# Mutating a nanobody against a SAM domain-containing protein

The target was a SAM domain-containing protein from Clupeocephala, possibly just one domain of it.

Target sequence: MLVLRPGEAFTVYHTSPTLSSLSKPVVLWTQQDVCKWLKKHCPHNYLTYVEAFSHHAITGRALLRLNGEKLERMGIVQETLRQEVLQQVLQLQVREEVRNLQLLSRSE

Starting nanobody, numbered sequentially along the chain: QVQLQESGGGLVQAGGSLRLSCTTSGFTSGLVIDSWFRQAPGEEREFVGAINAGNGNTDYADSVKGRFTISRDNAKNTFYLQMNSLKTEDTAVYYCARFSRRRDGRVSPVWGQGTQVTVSS

Folding the sequences together gives this model.
């Protein structure tokens, strides 16, 4: 959610630009969105990840399909680094599944 | 095949507390996220919160943040929902679920059978 009209500006203002840009469905994420997500969730090893992900043009669609073999082929050779990213991808996939359920549900 | 069973539901007065348990049995290989959902009569099932078993990170629905807490006890193969400051709108059947990645890369849950929580005014 970007900077919006006055009625929505306060909600967006309370979220960081990084968090706002990452609220959309993951399948719509650009490479830049993926990098923002990496910085937020994997900050300790961010430079290693961003180099590999940028080189391989990883978008949101590709992020959701990553596995250990793909991460290794991208140059992330340490198992612990691969597992860190895969745990975050699992969290992201669960959040997307919850979003789909909430969009179908008449909560409120 | 993993199986989940909730326990700890019941009747409680508004402002009170209740702790739900979800006992898991069977195997789930790989990374998992354990979660709670609830369903009030006439409503669709609603997300309550989740915990990432690998790193301990939690996430909660806005309606329960600050009141509900998810925790795990790996030795007992159990995860919990601590519900404090309960409100009548928290009345629902509460379900636990475990999300894991399938071979095709999709994530899907296994559900428990549900436990009733009723909050009286």
């Amino acid at each position: 959610m970007l900077v919006l009209r006055p009625g929505e500006a306060f909600t967006v203002y309370h979220t960081s630009p990084t968090l706002s840009s990452l609220s959309k469905p993951v399948v719509l994420w650009t490479q830049q969105d993926v990098c923002k997500w990496l910085k937020k969730h994997c900050p300790h090893n961010y430079l290693t990840y961003v180099e590999a992900f940028s080189h391989h043009a990883i978008t949101g669609r590709a992020l959701l399909r990553l596995n250990g073999e793909k991460l290794e082929r991208m140059g992330i050779v340490q198992e612990t680094l691969r597992q860190e990213v895969l745990q975050q991808v699992l969290q992201l996939q669960v959040r997307e599944e919850v979003r789909n359920l909430q969009l179908l549900s008449r909560s409120e | 095949q993993v199986q989940l069973q909730e326990s700890g539901g019941g009747l409680v007065q508004a402002g009170g507390s209740l702790r739900l348990s979800c006992t898991t049995s069977g195997f789930t290989s790989g990374l998992v996220i354990d979660s709670w959902f609830r369903q009030a009569p006439g409503e669709e099932r609603e997300f309550v919160g989740a915990i990432n078993a690998g790193n301990g990170n939690t996430d909660y629905a806005d309606s329960v943040k600050g009141r509900f807490t998810i925790s795990r006890d790996n030795a007992k193969n159990t995860f919990y929902l601590q519900m404090n400051s309960l409100k009548t709108e928290d009345t629902a059947v509460y379900y636990c679920a475990r999300f894991s990645r399938r071979r095709d890369g999709r994530v899907s849950p296994v559900w428990g059978q549900g436990t009733q929580v009723t909050v009286s005014s």

All structures and binding changes described here are computed predictions, not measurements.

## G54S

The first mutant, G54S in the nanobody's CDR2 loop, gave a predicted loss in binding. The glycine had only grazed the target's Q87, and with serine the complex could not be modelled reliably. So faint an original contact does not explain the loss.

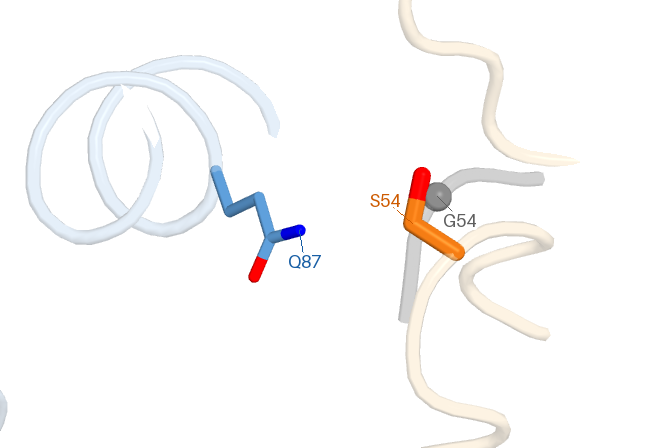
G54S near the target's Q87, with the old side chain in gray, the new one in orange and target residues in blue. These views use one predicted model apiece and draw its polar contacts as dashes; some don't hold up in repeat predictions, and the text doesn't count them.

## N52L and F99V

Pairing N52L in CDR2 with F99V in CDR3 was expected to make a weaker binder than the starting design. N52 had hydrogen-bonded to the target's Q91 and the backbone of Q87, while F99 had rested against the target's V94 and E97.

The mutant had no dependable binding pose. Leucine's side chain cannot form hydrogen bonds, and valine covers less surface than phenylalanine, so either mutation could have been responsible.

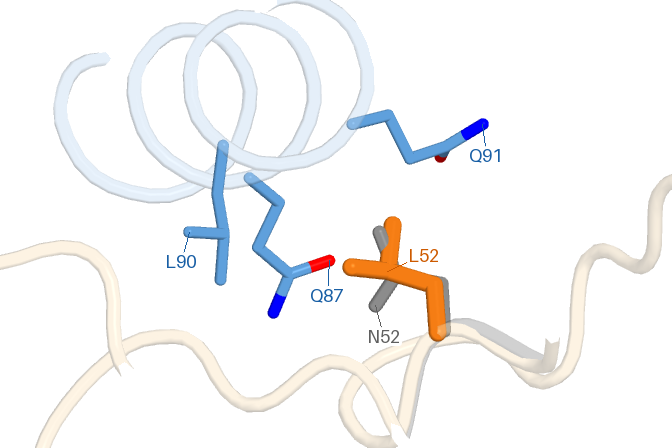
N52L overlaid on the earlier design's pose, with the target's Q87, L90 and Q91.

## R101E

R101E in CDR3 brought a predicted loss. The arginine had formed a hydrogen bond with the target's Q93, and the glutamate mutant could not be placed with confidence. Glutamate is shorter, has the opposite charge and normally cannot donate a side-chain hydrogen bond, any of which may have mattered.

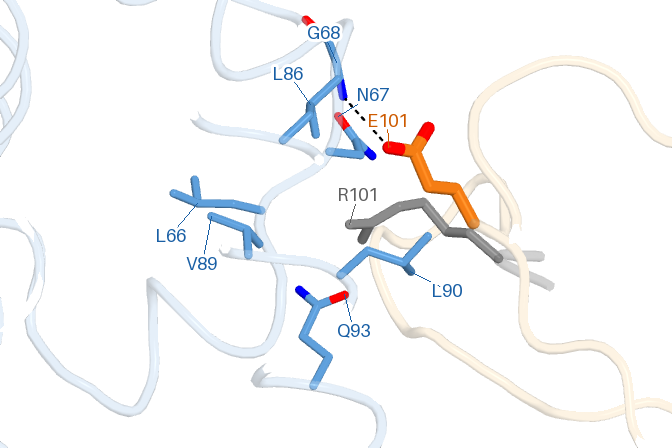
R101E among target residues including L66, V89, L90 and Q93.

## V107S

With V107S in CDR3, the nanobody was expected to be a weaker binder. Valine had sat against the target's L90 and Q93, and no convincing complex emerged with serine. A small polar side chain probably gave up useful nonpolar contact with this target helix.

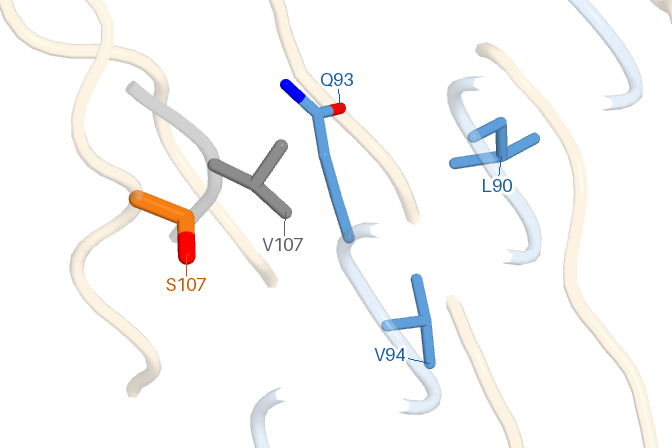
V107S beside the target's L90, Q93 and V94.

## V107Q

A longer side chain at the same position, V107Q, produced a predicted loss. Where valine had met the target's L90 and Q93, glutamine left the binding geometry uncertain. Together with the serine result, this suggested that the spot disfavored polar groups, whether short or long.

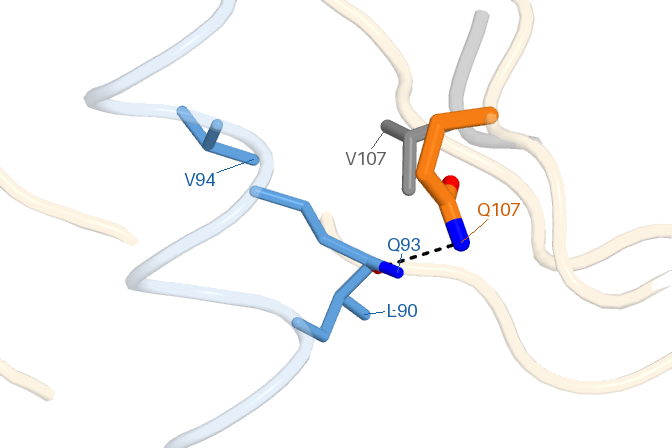
V107Q with the target's L90, Q93 and V94.

## N55G

N55G in CDR2 yielded a predicted gain and replaced the starting nanobody as the best design so far. The asparagine had hydrogen-bonded to the target's Q91, whereas glycine made no lasting contact. The nanobody's N52 also lost its hold on the target's Q87 and Q91.

In exchange, the nanobody's D59 formed a salt bridge with the target's R95, and its R101 gained a hydrogen bond to the backbone of the target's L64. The benefit may therefore have been indirect, with a more flexible loop letting other residues settle differently.

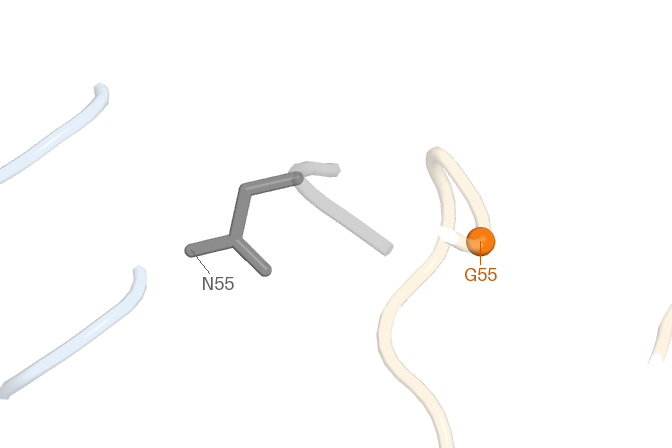
N55G with the old binder overlaid on the new pose and no target residue near enough to draw.

## V107L

Adding V107L in CDR3 led to a large predicted gain, and the mutation was carried forward. Valine had contacted the target's L90 and Q93, while leucine lay along Q93, V94 and E97, farther down the same helix. The nanobody's R101 also picked up contact with the target's V89.

Leucine reaches farther than valine and, unlike glutamine, is wholly nonpolar in its side chain. That probably suited the target's V94 and the hydrocarbon portions of its polar neighbors.

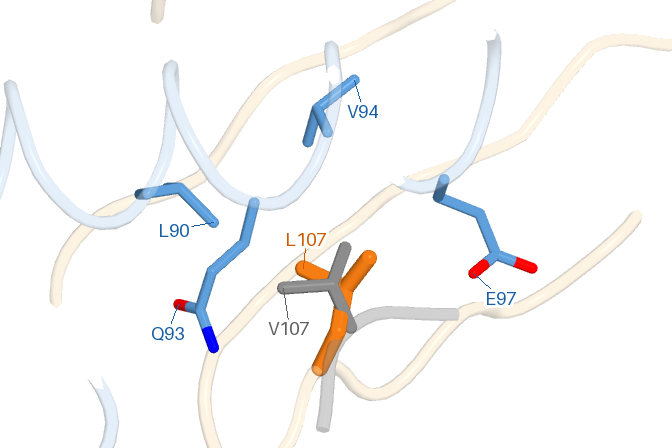
V107L alongside the target's L90, Q93, V94 and E97.

## R103S

The CDR3 mutant R103S was expected to be a much weaker binder than the best design so far. R103 had made a salt bridge with the target's E69 and, through its own backbone, a hydrogen bond to the target's N67. Serine kept neither, the nanobody shifted, and its R101 lost contact with the target's V89. The long, positive side chain may have helped hold CDR3 in place.

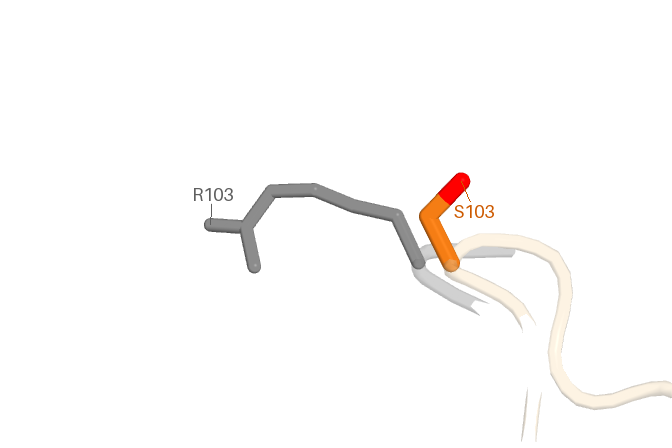
R103S with the old binder overlaid on the new pose and no target residue close enough to show.

## R101T and G105T

A large predicted loss followed when R101T and G105T were made together in CDR3. By now R101 hydrogen-bonded to the target's Q93 and the backbones of L64 and L66, and it lay against V89, L90 and Q93. The backbone of the nanobody's G105 also bonded to that glutamine.

No reliable pose was found for the mutant. Threonine is probably too short to span arginine's partners, but this pair could not reveal each mutation's share of the loss.

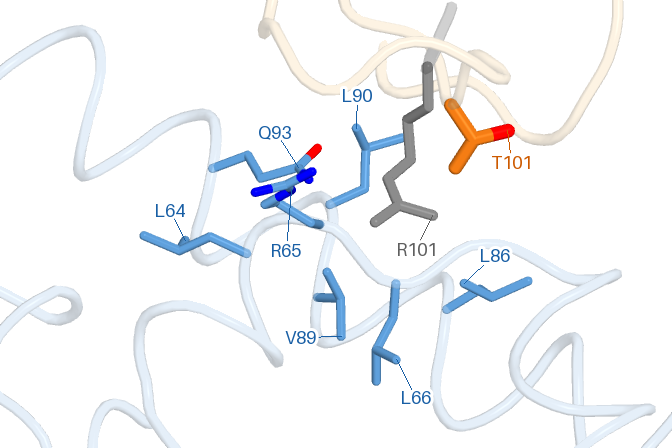
R101T among target residues including L64, L66, V89, L90 and Q93.

## G105Q

G105Q on its own was expected to make a far weaker binder. Glycine had used its backbone to hydrogen-bond to the target's Q93, and with glutamine the nanobody's placement became uncertain. This part of CDR3 may depend on glycine's small size or unusual backbone freedom.

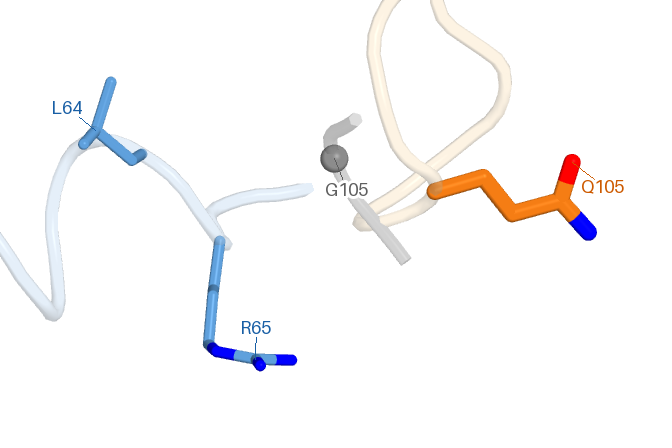
G105Q overlaid on the earlier design's pose, near the target's L64 and R65.

## G105L

Leucine at that position, G105L, gave a predicted loss, though a smaller one than glutamine. The backbone hydrogen bond to the target's Q93 survived, and the new side chain leaned on the target's R65.

The pose moved, however. The nanobody's V32 gained a backbone hydrogen bond to the target's Q87 and framework residue F47 met the target's R95, while R101 in CDR3 lost touch with the target's V89. Accommodating a side chain apparently cost more than the new contacts returned.

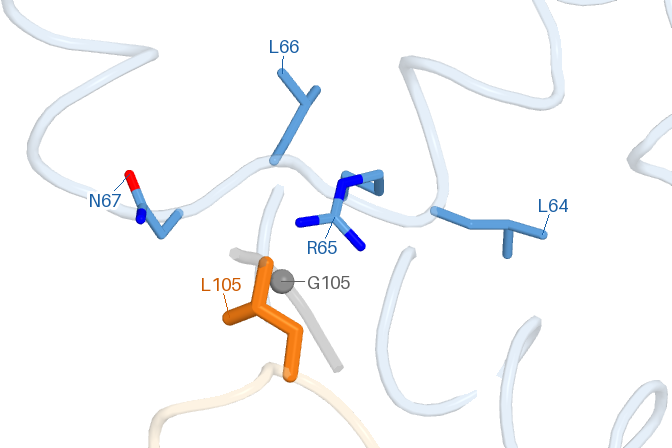
G105L beside the target's L64, R65, L66 and N67.

## G55N and P109I

Restoring asparagine in CDR2 with G55N, together with P109I in CDR3, produced a predicted gain. Both joined V107L in the best design so far. Neither old residue had touched the target consistently, and the new ones only brushed it, N55 at the target's Q88 and I109 at its E97.

These contacts hardly explain the gain. Replacing proline might have relaxed CDR3, but neither mutation was tested alone in this background.

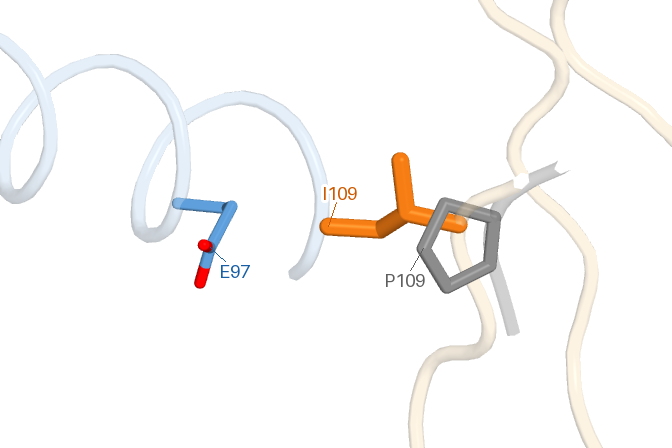
P109I near the target's E97.

## G54Y

With G54Y in CDR2, the nanobody was expected to be a stronger binder, and it became the best design so far. Glycine had scarcely reached the target's Q87, whereas tyrosine rested against both Q83 and Q87. A broad aromatic ring can cover glutamine side chains on a helix surface, which may be why tyrosine helped where the small serine had not.

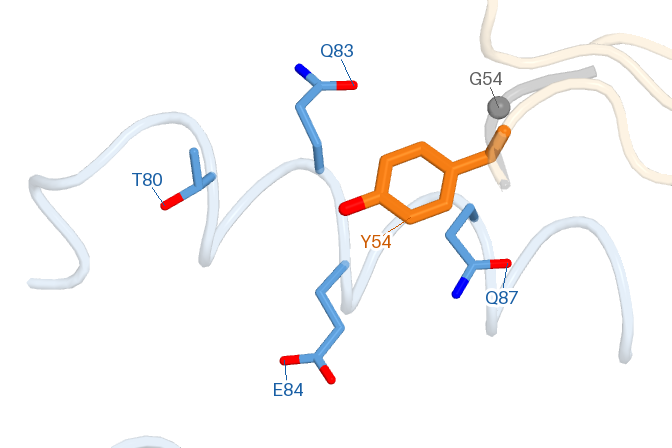
G54Y with the target's T80, Q83, E84 and Q87.

## Y54S and L107A

Combining Y54S in CDR2 with L107A in CDR3 caused a large predicted loss. Y54 had covered the target's Q83 and Q87, and L107 its Q93, V94 and E97. With both side chains shortened, no trustworthy complex was obtained. Lost packing at either end of that helical stretch is a plausible cause, though the two effects could not be separated.

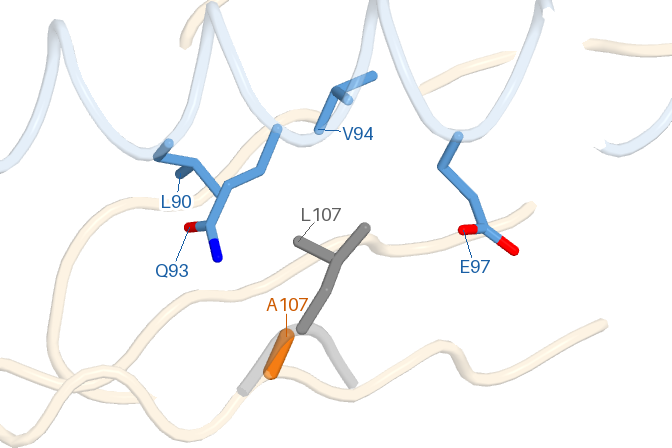
L107A overlaid on the earlier design's pose, with the target's L90, Q93, V94 and E97.

## D59E and R101N

The mutant carrying D59E in CDR2 and R101N in CDR3 was expected to be a weaker binder. E59 kept the salt bridge to the target's R95 and added a hydrogen bond to its Q91. N101 still bonded to the target's Q93, but lacked arginine's contacts with L64, L66, V89 and L90.

Elsewhere, the nanobody's L107 lost contact with the target's V94, and its R106 came close to the target's R65, another positive charge. The contacts point toward the shortening at position 101, although neither mutation was isolated.

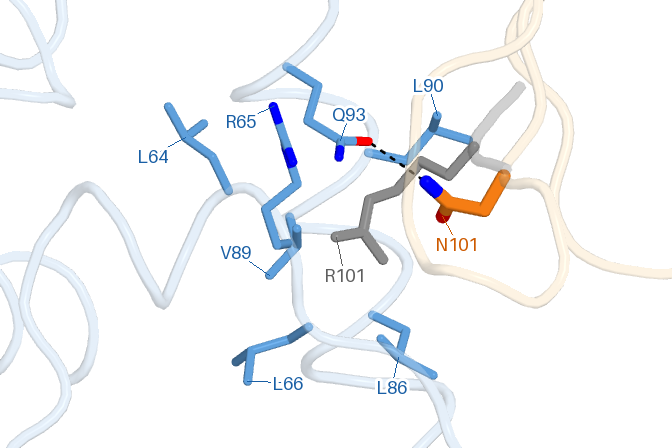
R101N among target residues including L64, L66, V89, L90 and Q93.

## I33N

In CDR1, I33N resulted in a predicted loss. Isoleucine had nestled against the target's L90, Q91 and V94, and asparagine retained only L90 and V94. The nanobody's N52 gained contact with the target's Q87 but lost a hydrogen bond to Q91 that it had regained by this stage. Placing a polar amide against nonpolar side chains was probably unfavorable.

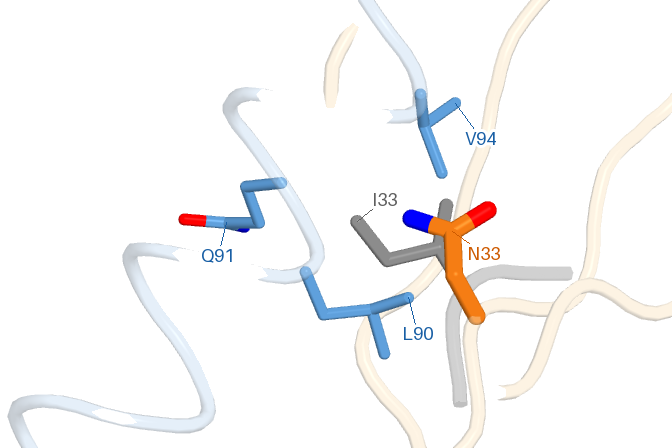
I33N facing the target's L90, Q91 and V94.

## I109L

I109L in CDR3 left predicted binding essentially unchanged, so isoleucine stayed. It had only skimmed the target's E97, and leucine made no persistent contact. This peripheral position seemed to tolerate either isomer.

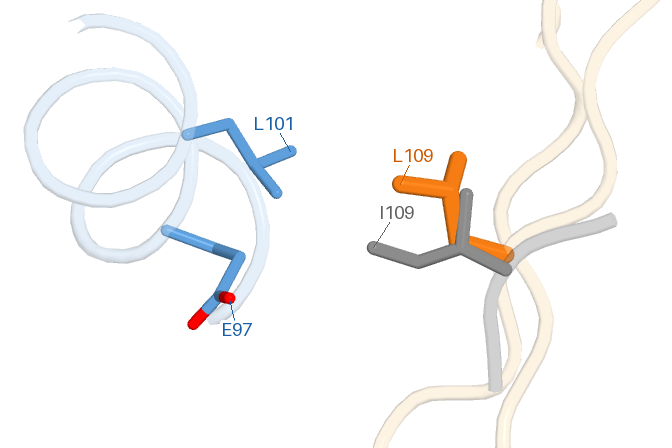
I109L near the target's E97 and L101.

## The final design and what the predictions favor

The best design overall carried G54Y, V107L and P109I, with position 55 back at its original asparagine. It was expected to be a much stronger binder than the starting nanobody, and its interface was modelled with confidence.

Final sequence: QVQLQESGGGLVQAGGSLRLSCTTSGFTSGLVIDSWFRQAPGEEREFVGAINAYNGNTDYADSVKGRFTISRDNAKNTFYLQMNSLKTEDTAVYYCARFSRRRDGRLSIVWGQGTQVTVSS

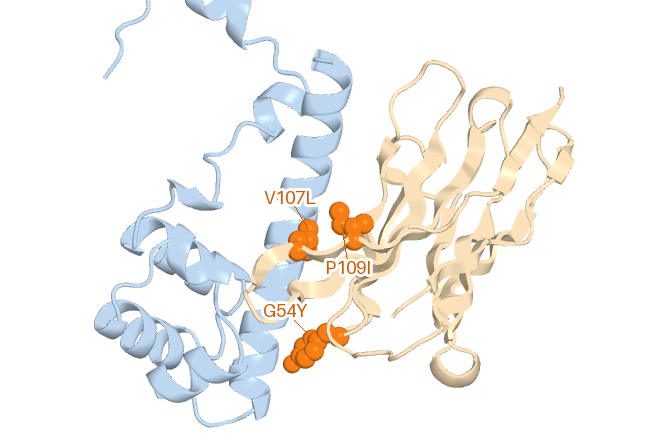
The whole final complex, with the target in pale blue, the nanobody in pale orange and side chains that differ from the start as orange spheres.

The predictions favor a binder that covers the target's helix from Q83 to V98 with nonpolar and aromatic side chains. The clearest evidence supports leucine at binder position 107 against the target's Q93, V94 and E97, tyrosine at 54 over its Q83 and Q87, and isoleucine at 33 against its L90, Q91 and V94. The nanobody's L31, F47 and F99 completed this surface, though none was mutated alone.

Around that surface, the predictions favor well-placed polar groups. Arginine at binder position 101 linked the helix to the backbone of the target's L64 and L66. Arginine was also preferred to serine at 103, although only its backbone hydrogen bond to the target's N67 remained in the final complex. An acidic side chain at binder position 59 paired with the target's R95, and asparagine at 52 bonded to its Q87 and Q91.

The changes to avoid in the binder, according to these predictions, are polar side chains at 33 or 107, serine at 54, shorter replacements for the arginines at 101 and 103, and bulky replacements for glycine at 105.